# A helical minibinder against ribosomal RNA large subunit methyltransferase E

An arginine stands among valine, proline and tyrosine side chains on one helix of ribosomal RNA large subunit methyltransferase E from *Alkalilimnicola ehrlichii*. This helix, with nearby loops and acidic residues, forms the site for a 66-residue, two-helix minibinder. All structures and binding effects described here are computed, not measured in the laboratory.

Target sequence: MGRRKRRPGSRRWLDEHHSDHWVQQAQKAGYRSRAAFKLLEIQEKDRLIRPGMTVVDLGAAPGGWCQVAAELVGDRGAVFALDILPMEALPGVHVIQGDFTEEAPLQALLQALEGRPVDLVLSDMAPNLSGVRVVDQPRAMYLAELALDFAGQVLQPGGDFLTKVFHGEGLDDYRRDLQRQFSKVITRKPRASRARSRESYLLARGFGL

Starting design: MSDEEREVRLKKQIAYLKIMIKRLFDFLENGNPSPEERAEALKEIKEVRRKLKDAQRKLREVRRRM

Structure prediction before any mutation:
Amino acid sequence: MGRRKRRPGSRRWLDEHHSDHWVQQAQKAGYRSRAAFKLLEIQEKDRLIRPGMTVVDLGAAPGGWCQVAAELVGDRGAVFALDILPMEALPGVHVIQGDFTEEAPLQALLQALEGRPVDLVLSDMAPNLSGVRVVDQPRAMYLAELALDFAGQVLQPGGDFLTKVFHGEGLDDYRRDLQRQFSKVITRKPRASRARSRESYLLARGFGL
Amino acid sequence: MSDEEREVRLKKQIAYLKIMIKRLFDFLENGNPSPEERAEALKEIKEVRRKLKDAQRKLREVRRRM
Repeated sequence: MGRRKRRPGSRRWLDEHHSDHWVQQAQKAGYRSRAAFKLLEIQEKDRLIRPGMTVVDLGAAPGGWCQVAAELVGDRGAVFALDILPMEALPGVHVIQGDFTEEAPLQALLQALEGRPVDLVLSDMAPNLSGVRVVDQPRAMYLAELALDFAGQVLQPGGDFLTKVFHGEGLDDYRRDLQRQFSKVITRKPRASRARSRESYLLARGFGL
Repeated sequence: MSDEEREVRLKKQIAYLKIMIKRLFDFLENGNPSPEERAEALKEIKEVRRKLKDAQRKLREVRRRM
């Protein structure tokens, strides 16, 4: 493997410092973000997404998870995406922009679903981080709780829920709540997650079984 | 979404917002915050109070329709 044709010392260090290996790989593969590789890893291990599924993606922008999901569910499946940030359209994805904590975007999402049973809810939502844990941890867990509430409202029996969580206060209670509503709860830490991040994913399988 | 479902959702939101406020005040009182941490916690309390007031107003509106 050859290195770039630049002064290797200080410039190579700065390029590596400013560049994320996974961001560069996402660009090469045509994915909108490195987050796509997190979902691909989980998909390989857990076979979460199948042709024909209806999938909801909360915290979808810029759309890396939507790209993966739309490809896997195929023409007979459906993907619904929601994020407070704008997202470029994707074929096969119904995009809603709005704050998930507000009623109007939630209603738009429920109306777009038209009562379809949902097979899988994905949530990669995270708050803007202040850098202060006592602020950031409750913000993150609040979003996770709202995502679980939505999943419980729309998932058909046997459906699955994958959500970003952060290690810290509130996570143990959240896991127990998932265990009450789902047959199985699995912790995943994708290789594409940043090494120092406290993030992990909870995969809850078998809603209401 | 029915008004019954809205009521349940709003009650859950209000409960979480109250817990967040309680934890932030506990941190300010007992957590020995740095000046930066104190400023961020106070900022968050203000934002959560705004959200709580809005959710409580919405809950009253829903209950009037029921």

Each step mutates the working design, the best so far, and is compared with it. Mutations carry forward only when predicted binding improves.

## 1. M1S/L24F

The binder's N-terminal Met1 rests on target Leu106, and its Leu24, in helix 1, meets target Val134. Predicted binding is essentially unchanged by M1S/L24F. Ser1 makes no lasting contact, while Phe24 lies against target Val135 and Pro138. The mutations may be individually neutral or may offset each other, and neither is kept.

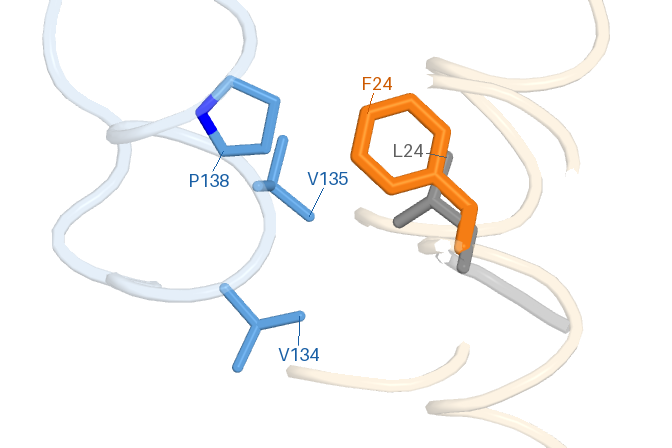
L24F beside Val134, Val135 and Pro138, with the old side chain gray, the new one orange and target residues blue. These views use one predicted model apiece and draw its polar contacts as dashes; the text counts only contacts that most of the models share.

## 2. E44G

Binder Glu44, in helix 2, touches target Val135 and forms a salt bridge with Arg139. Once E44G is made, the modelled interaction is undermined. No reliable pose emerges, but glycine can supply neither contact and may also loosen the helix.

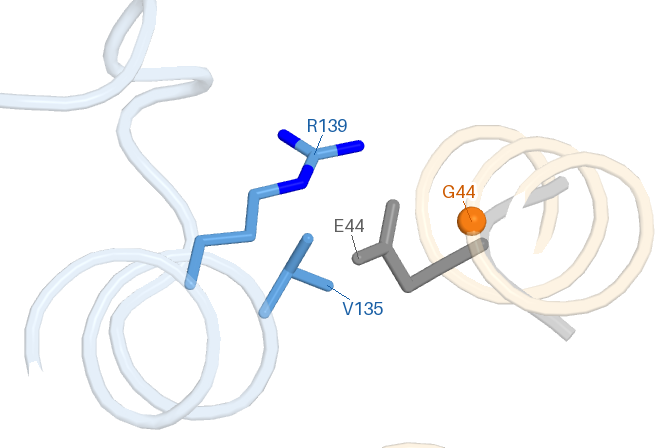
E44G with target Val135 and Arg139.

## 3. Y16F

Binder Tyr16, in helix 1, lies against target Tyr142 and Glu145, hydrogen-bonding to the latter. Against the working design, Y16F likely wins on binding by a wide margin, and it is kept. Phe16 contacts target Pro138, Arg139 and Tyr142, while binder Ile19 reaches Pro138. Removing the hydroxyl apparently frees the ring to settle on a less polar surface, outweighing the lost hydrogen bond.

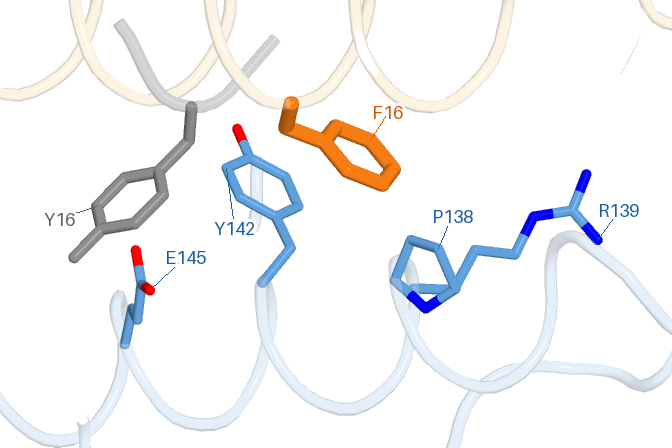
Y16F among target Pro138, Arg139, Tyr142 and Glu145.

## 4. R50K

Binder Arg50, in helix 2, has no stable contact with the target. There is reason to expect that R50K makes binding weaker. Lys50 makes no contact either, although binder Phe16 moves from target Pro138 and Arg139 toward Glu145. Any effect is presumably indirect.

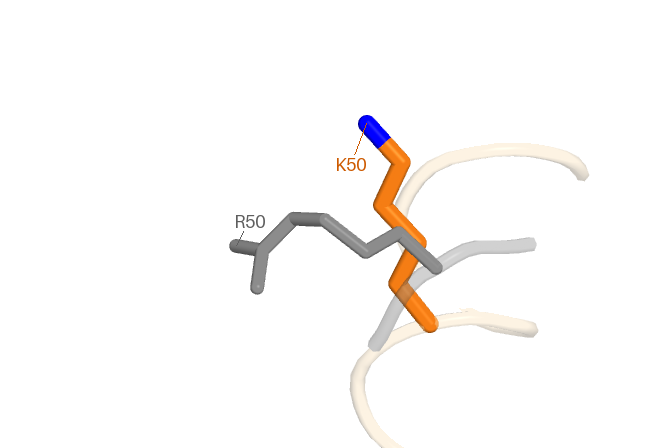
R50K, with no target residue close enough to be drawn.

## 5. E37Q

Binder Glu37, in helix 2, grazes the target loop at Gly131 and Val132. With E37Q, predicted binding is weakened relative to the working design. Gln37 still brushes Val132, so the contacts do not explain the loss.

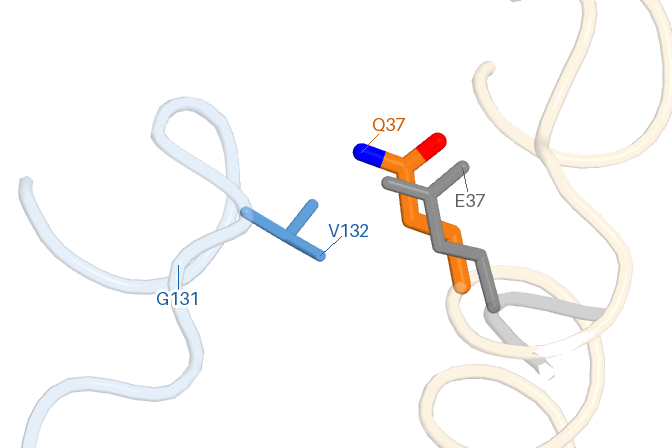
E37Q near target Gly131 and Val132.

## 6. R6M/I19V

In binder helix 1, Arg6 forms a salt bridge with target Glu103, and Ile19 touches Pro138. Once R6M/I19V is made, the computed interaction suffers. Met6 stays against Glu103 without pairing its charge, and the shorter Val19 loses hold of Pro138. Either loss could be responsible.

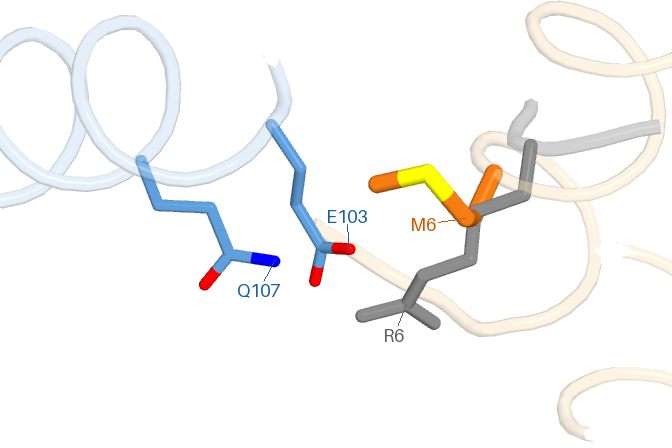
R6M with target Glu103 and Gln107.

## 7. K12N/E44L

Binder Lys12 and Glu44 form salt bridges with target Asp149 and Arg139, respectively. Against the working design, K12N/E44L likely loses heavily on binding. The binder shifts, with Asn12 only skimming Asp149 and Leu44 lying against Val135 and Arg139. Hydrophobic contact seems a poor replacement for these charge pairs, though their separate contributions are unresolved.

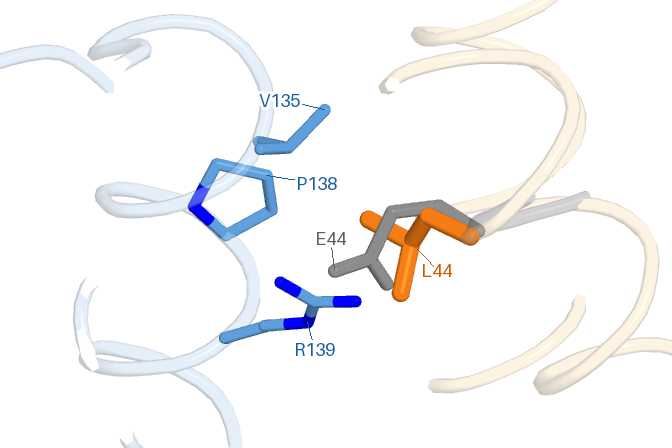
E44L with target Val135, Pro138 and Arg139, the old binder superimposed on the new pose.

## 8. R6H

Binder Arg6, salt-bridged to target Glu103, is now mutated alone. R6H is expected to make binding much weaker. His6 hydrogen-bonds to Glu103, but the salt bridge disappears, as does the contact of binder Ile19 with target Pro138. Together with step 6, this suggests that the position needs a long, positively charged side chain.

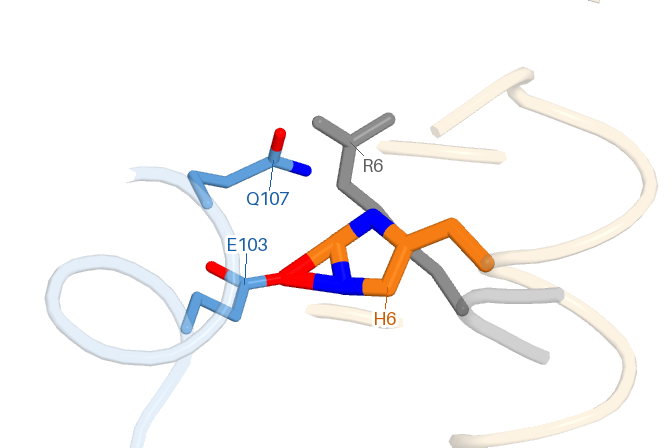
R6H with target Glu103 and Gln107.

## 9. L24A

Binder Leu24 now sits against target Val132 and Val135. With L24A, predicted binding is sharply weakened, and the pose is too uncertain to interpret. Since phenylalanine is tolerated in step 1, alanine is probably too small to cover these valines.

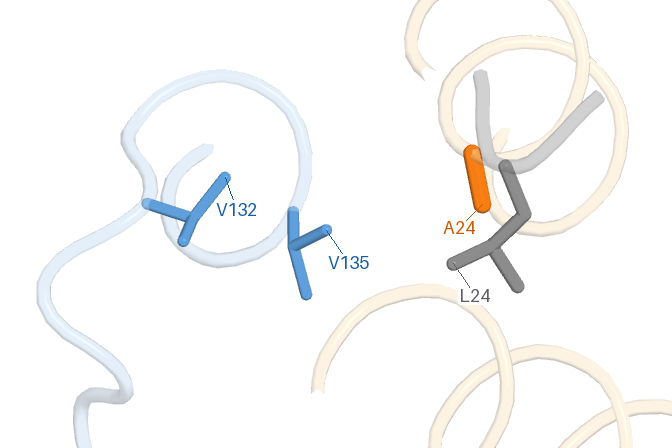
L24A with target Val132 and Val135.

## 10. Q13R/R23Y

In binder helix 1, Gln13 touches target Tyr142. Binder Arg23 contacts Pro138, hydrogen-bonds to the Val134 backbone and pairs with Glu169. Once Q13R/R23Y is made, the modelled interaction is severely undermined. In a shifted pose, Arg13 hydrogen-bonds to Tyr142 and the Thr101 backbone, while Tyr23 rests on Val134, Pro138 and Glu169. These contacts may not repay the lost polar bonds of Arg23 and the departure of binder Phe16 from Pro138.

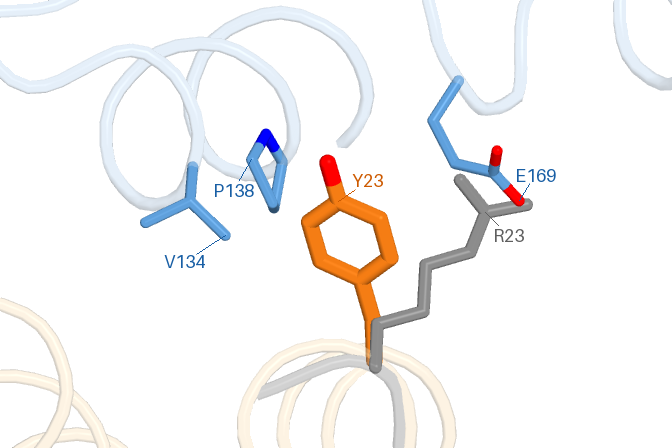
R23Y with target Val134, Pro138 and Glu169, the old binder superimposed on the new pose.

## 11. K12I/M20Y

Binder Lys12 pairs with target Asp149, and Met20, also in helix 1, lies across Val135 and Arg139. Against the working design, K12I/M20Y likely loses on binding. Ile12 touches Asp149 but offers no countercharge. Tyr20 hydrogen-bonds to the Val135 backbone and takes over the Pro138 contact from binder Ile19 and Arg23. The missing salt bridge, crowding by the ring, or both may be at fault.

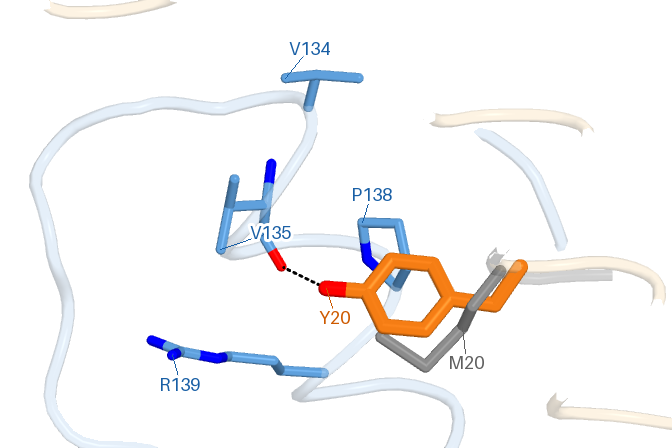
M20Y with target Val134, Val135, Pro138 and Arg139, the old binder superimposed on the new pose.

## 12. A55K

Binder Ala55, in helix 2, makes no regular contact with the target. There is reason to expect that A55K makes binding stronger, and it joins the working design. The pose shifts, and Lys55 forms a salt bridge with target Glu102 and a hydrogen bond to the Thr101 backbone. Its length and charge plausibly suit an acidic loop that alanine cannot reach.

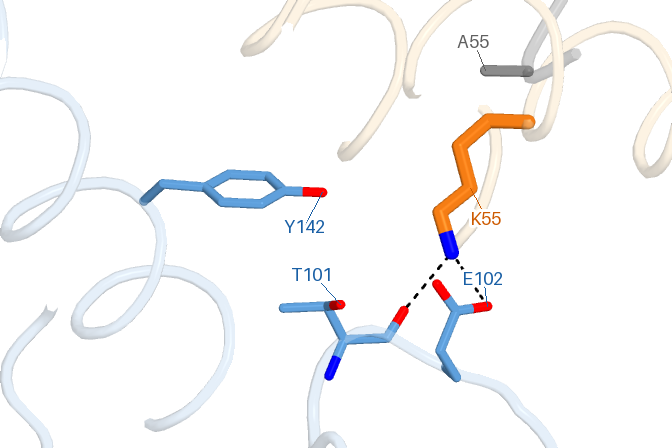
A55K with target Thr101, Glu102 and Tyr142.

## 13. E40I/D54M

In binder helix 2, Glu40 touches target Val132, and Asp54 lies near the similarly charged Glu102. With E40I/D54M, predicted binding is weakened. Ile40 retains Val132, Met54 finds no steady partner, and binder Leu24 loses target Val134. Removing a likely repulsion ought to help, so the contacts offer no clear explanation.

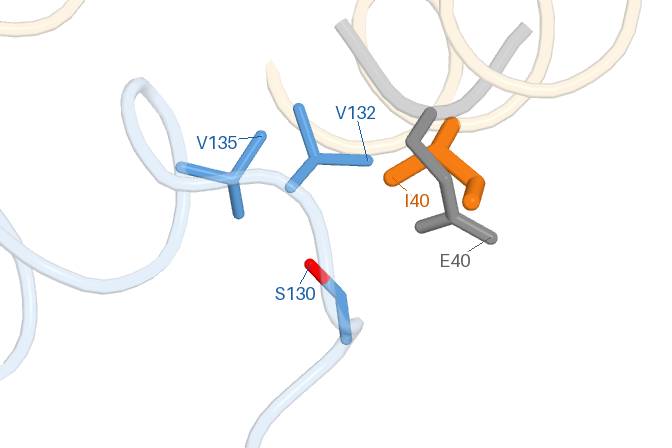
E40I with target Ser130, Val132 and Val135.

## 14. E37D/E40I

Binder Glu37 and Glu40 both contact target Val132. Once E37D/E40I is made, the computed interaction is roughly preserved, and the working design stands. Both new residues keep that contact, and binder Phe27 joins them. Neither pairing of E40I suggests an advantage from extra hydrophobicity here.

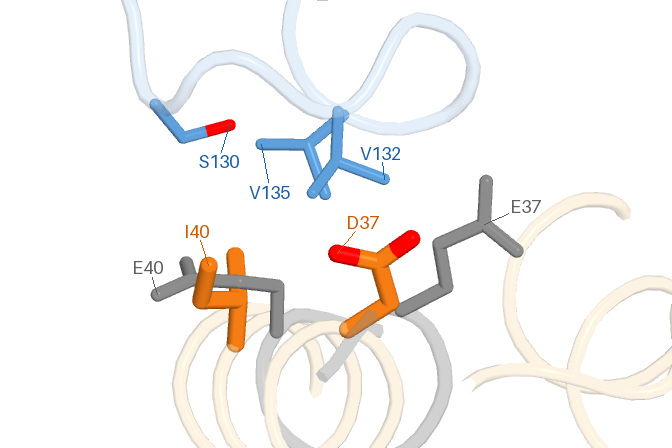
E37D/E40I with target Ser130, Val132 and Val135.

## 15. V48F

Binder Val48, in helix 2, has no persistent target contact. Against the working design, V48F likely loses on binding by a large margin. Phe48 reaches target Pro138, but binder Gln13 loses its hydrogen bond and packing with Tyr142. The bulky ring may disturb an already occupied part of the interface.

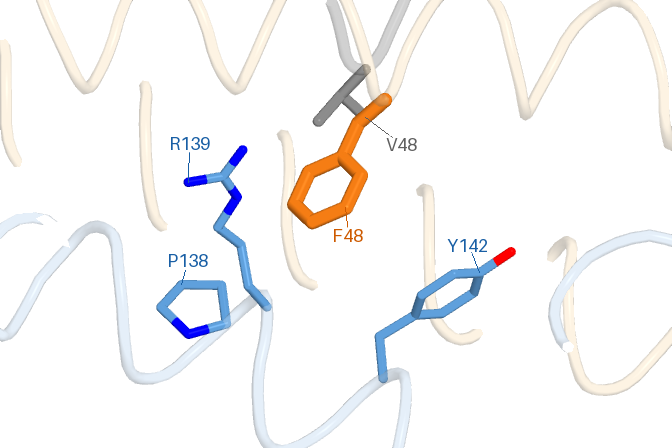
V48F with target Pro138, Arg139 and Tyr142.

## 16. F27Y/N30D

Near the end of binder helix 1, Phe27 rests on target Val134, while Asn30 has no steady partner. F27Y/N30D is expected to make binding far weaker. Tyr27 keeps Val134 and Asp30 remains unengaged, so the contacts do not account for the drop. A hydroxyl beside a nonpolar surface or a new charge at the helix end could be costly.

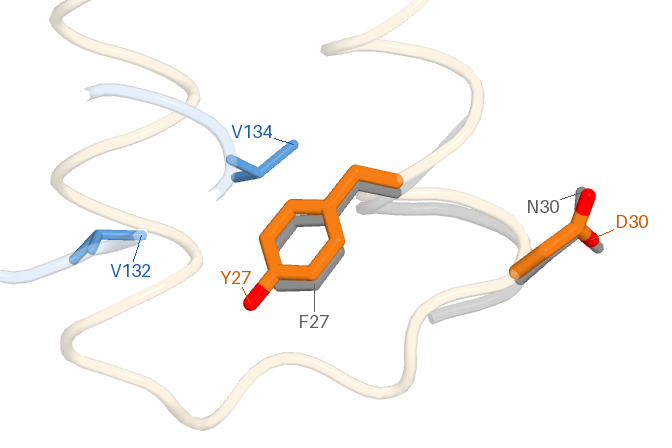
F27Y/N30D with target Val132 and Val134.

## 17. E36R/K51W

Neither Glu36 nor Lys51, both in binder helix 2, holds a stable target contact. With E36R/K51W, predicted binding is improved, and both mutations carry forward. Arg36 hydrogen-bonds to the backbone of target Ser130, and Trp51 lies against Arg139. Arginine suits exposed loop backbone, and an indole is a good partner for an arginine side chain, so either may contribute.

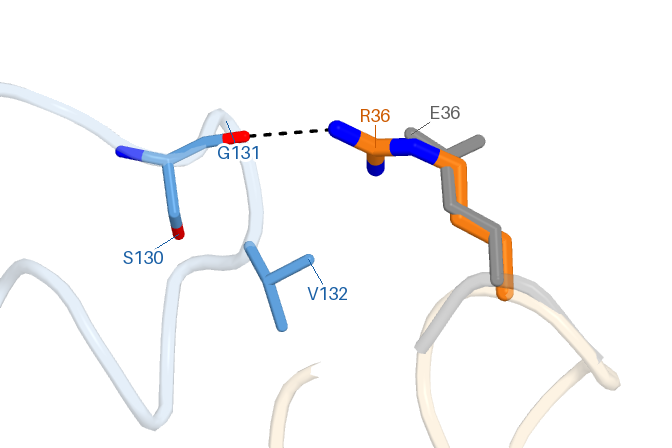
E36R with target Ser130, Gly131 and Val132.

## 18. E47T/D54M

Binder Glu47, in helix 2, forms a salt bridge with target Arg139, and Asp54 remains close to the negative Glu102. Once E47T/D54M is made, the modelled interaction is strengthened, and the pair is kept. Thr47 has no lasting contact, and Met54 only brushes target Thr101 and Glu103. The binder repositions, with Arg6 now pairing with target Asp149 and Met1 moving to Gly152 and Gln153. Relief of repulsion may permit this arrangement, but D54M also appears in the weaker design of step 13 and cannot be credited alone.

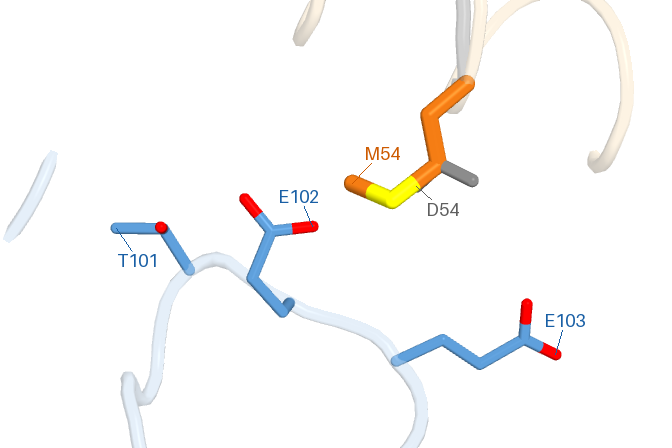
D54M with target Thr101, Glu102 and Glu103, the old binder superimposed on the new pose.

## Final design and requirements of the site

The best design carries Y16F/E36R/E47T/K51W/D54M/A55K. It is predicted to bind far better than the starting design, and its interface is modelled with confidence.

Final sequence: MSDEEREVRLKKQIAFLKIMIKRLFDFLENGNPSPRERAEALKEIKTVRRWLKMKQRKLREVRRRM

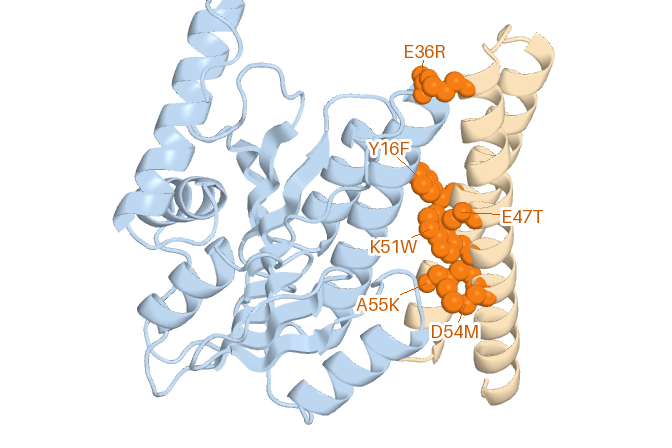
The final complex, with the target pale blue, the binder pale orange and side chains that differ from the start as orange spheres.

The predictions favor a hydrophobic center along binder helix 1. Phe16, the source of the largest isolated gain, covers target Pro138, Met141 and Tyr142, flanked by binder Leu17 and Met20. Binder Leu24 and Phe27 cover Val134, with Phe27 also reaching Val132. Position 16 prefers a ring without a hydroxyl, and position 24 appears to need nonpolar bulk.

Around this center, the models favor complementary charges. Binder Arg6, Arg9, Lys12 and Arg23 pair with target Asp149, Glu145, Asp177 and Glu169, while binder Gln13 hydrogen-bonds to Glu145 and Asp149. On helix 2, Glu44 answers target Arg139, and Arg50, Arg57 and Lys58 meet Glu102 and Glu103. Binder Arg36 holds the Ser130 backbone, and Trp51 ends up against Thr101 and Tyr142. Partners change with the pose: Lys55 helps when introduced but has no steady contact in the final model.

The predictions argue against histidine at binder position 6, tyrosine at 16, alanine at 24, glycine at 44 and phenylalanine at 48, and even against the conservative E37Q and R50K. Paired mutations suggest more tentatively that Lys12, Arg23 and Phe27 are best left in place.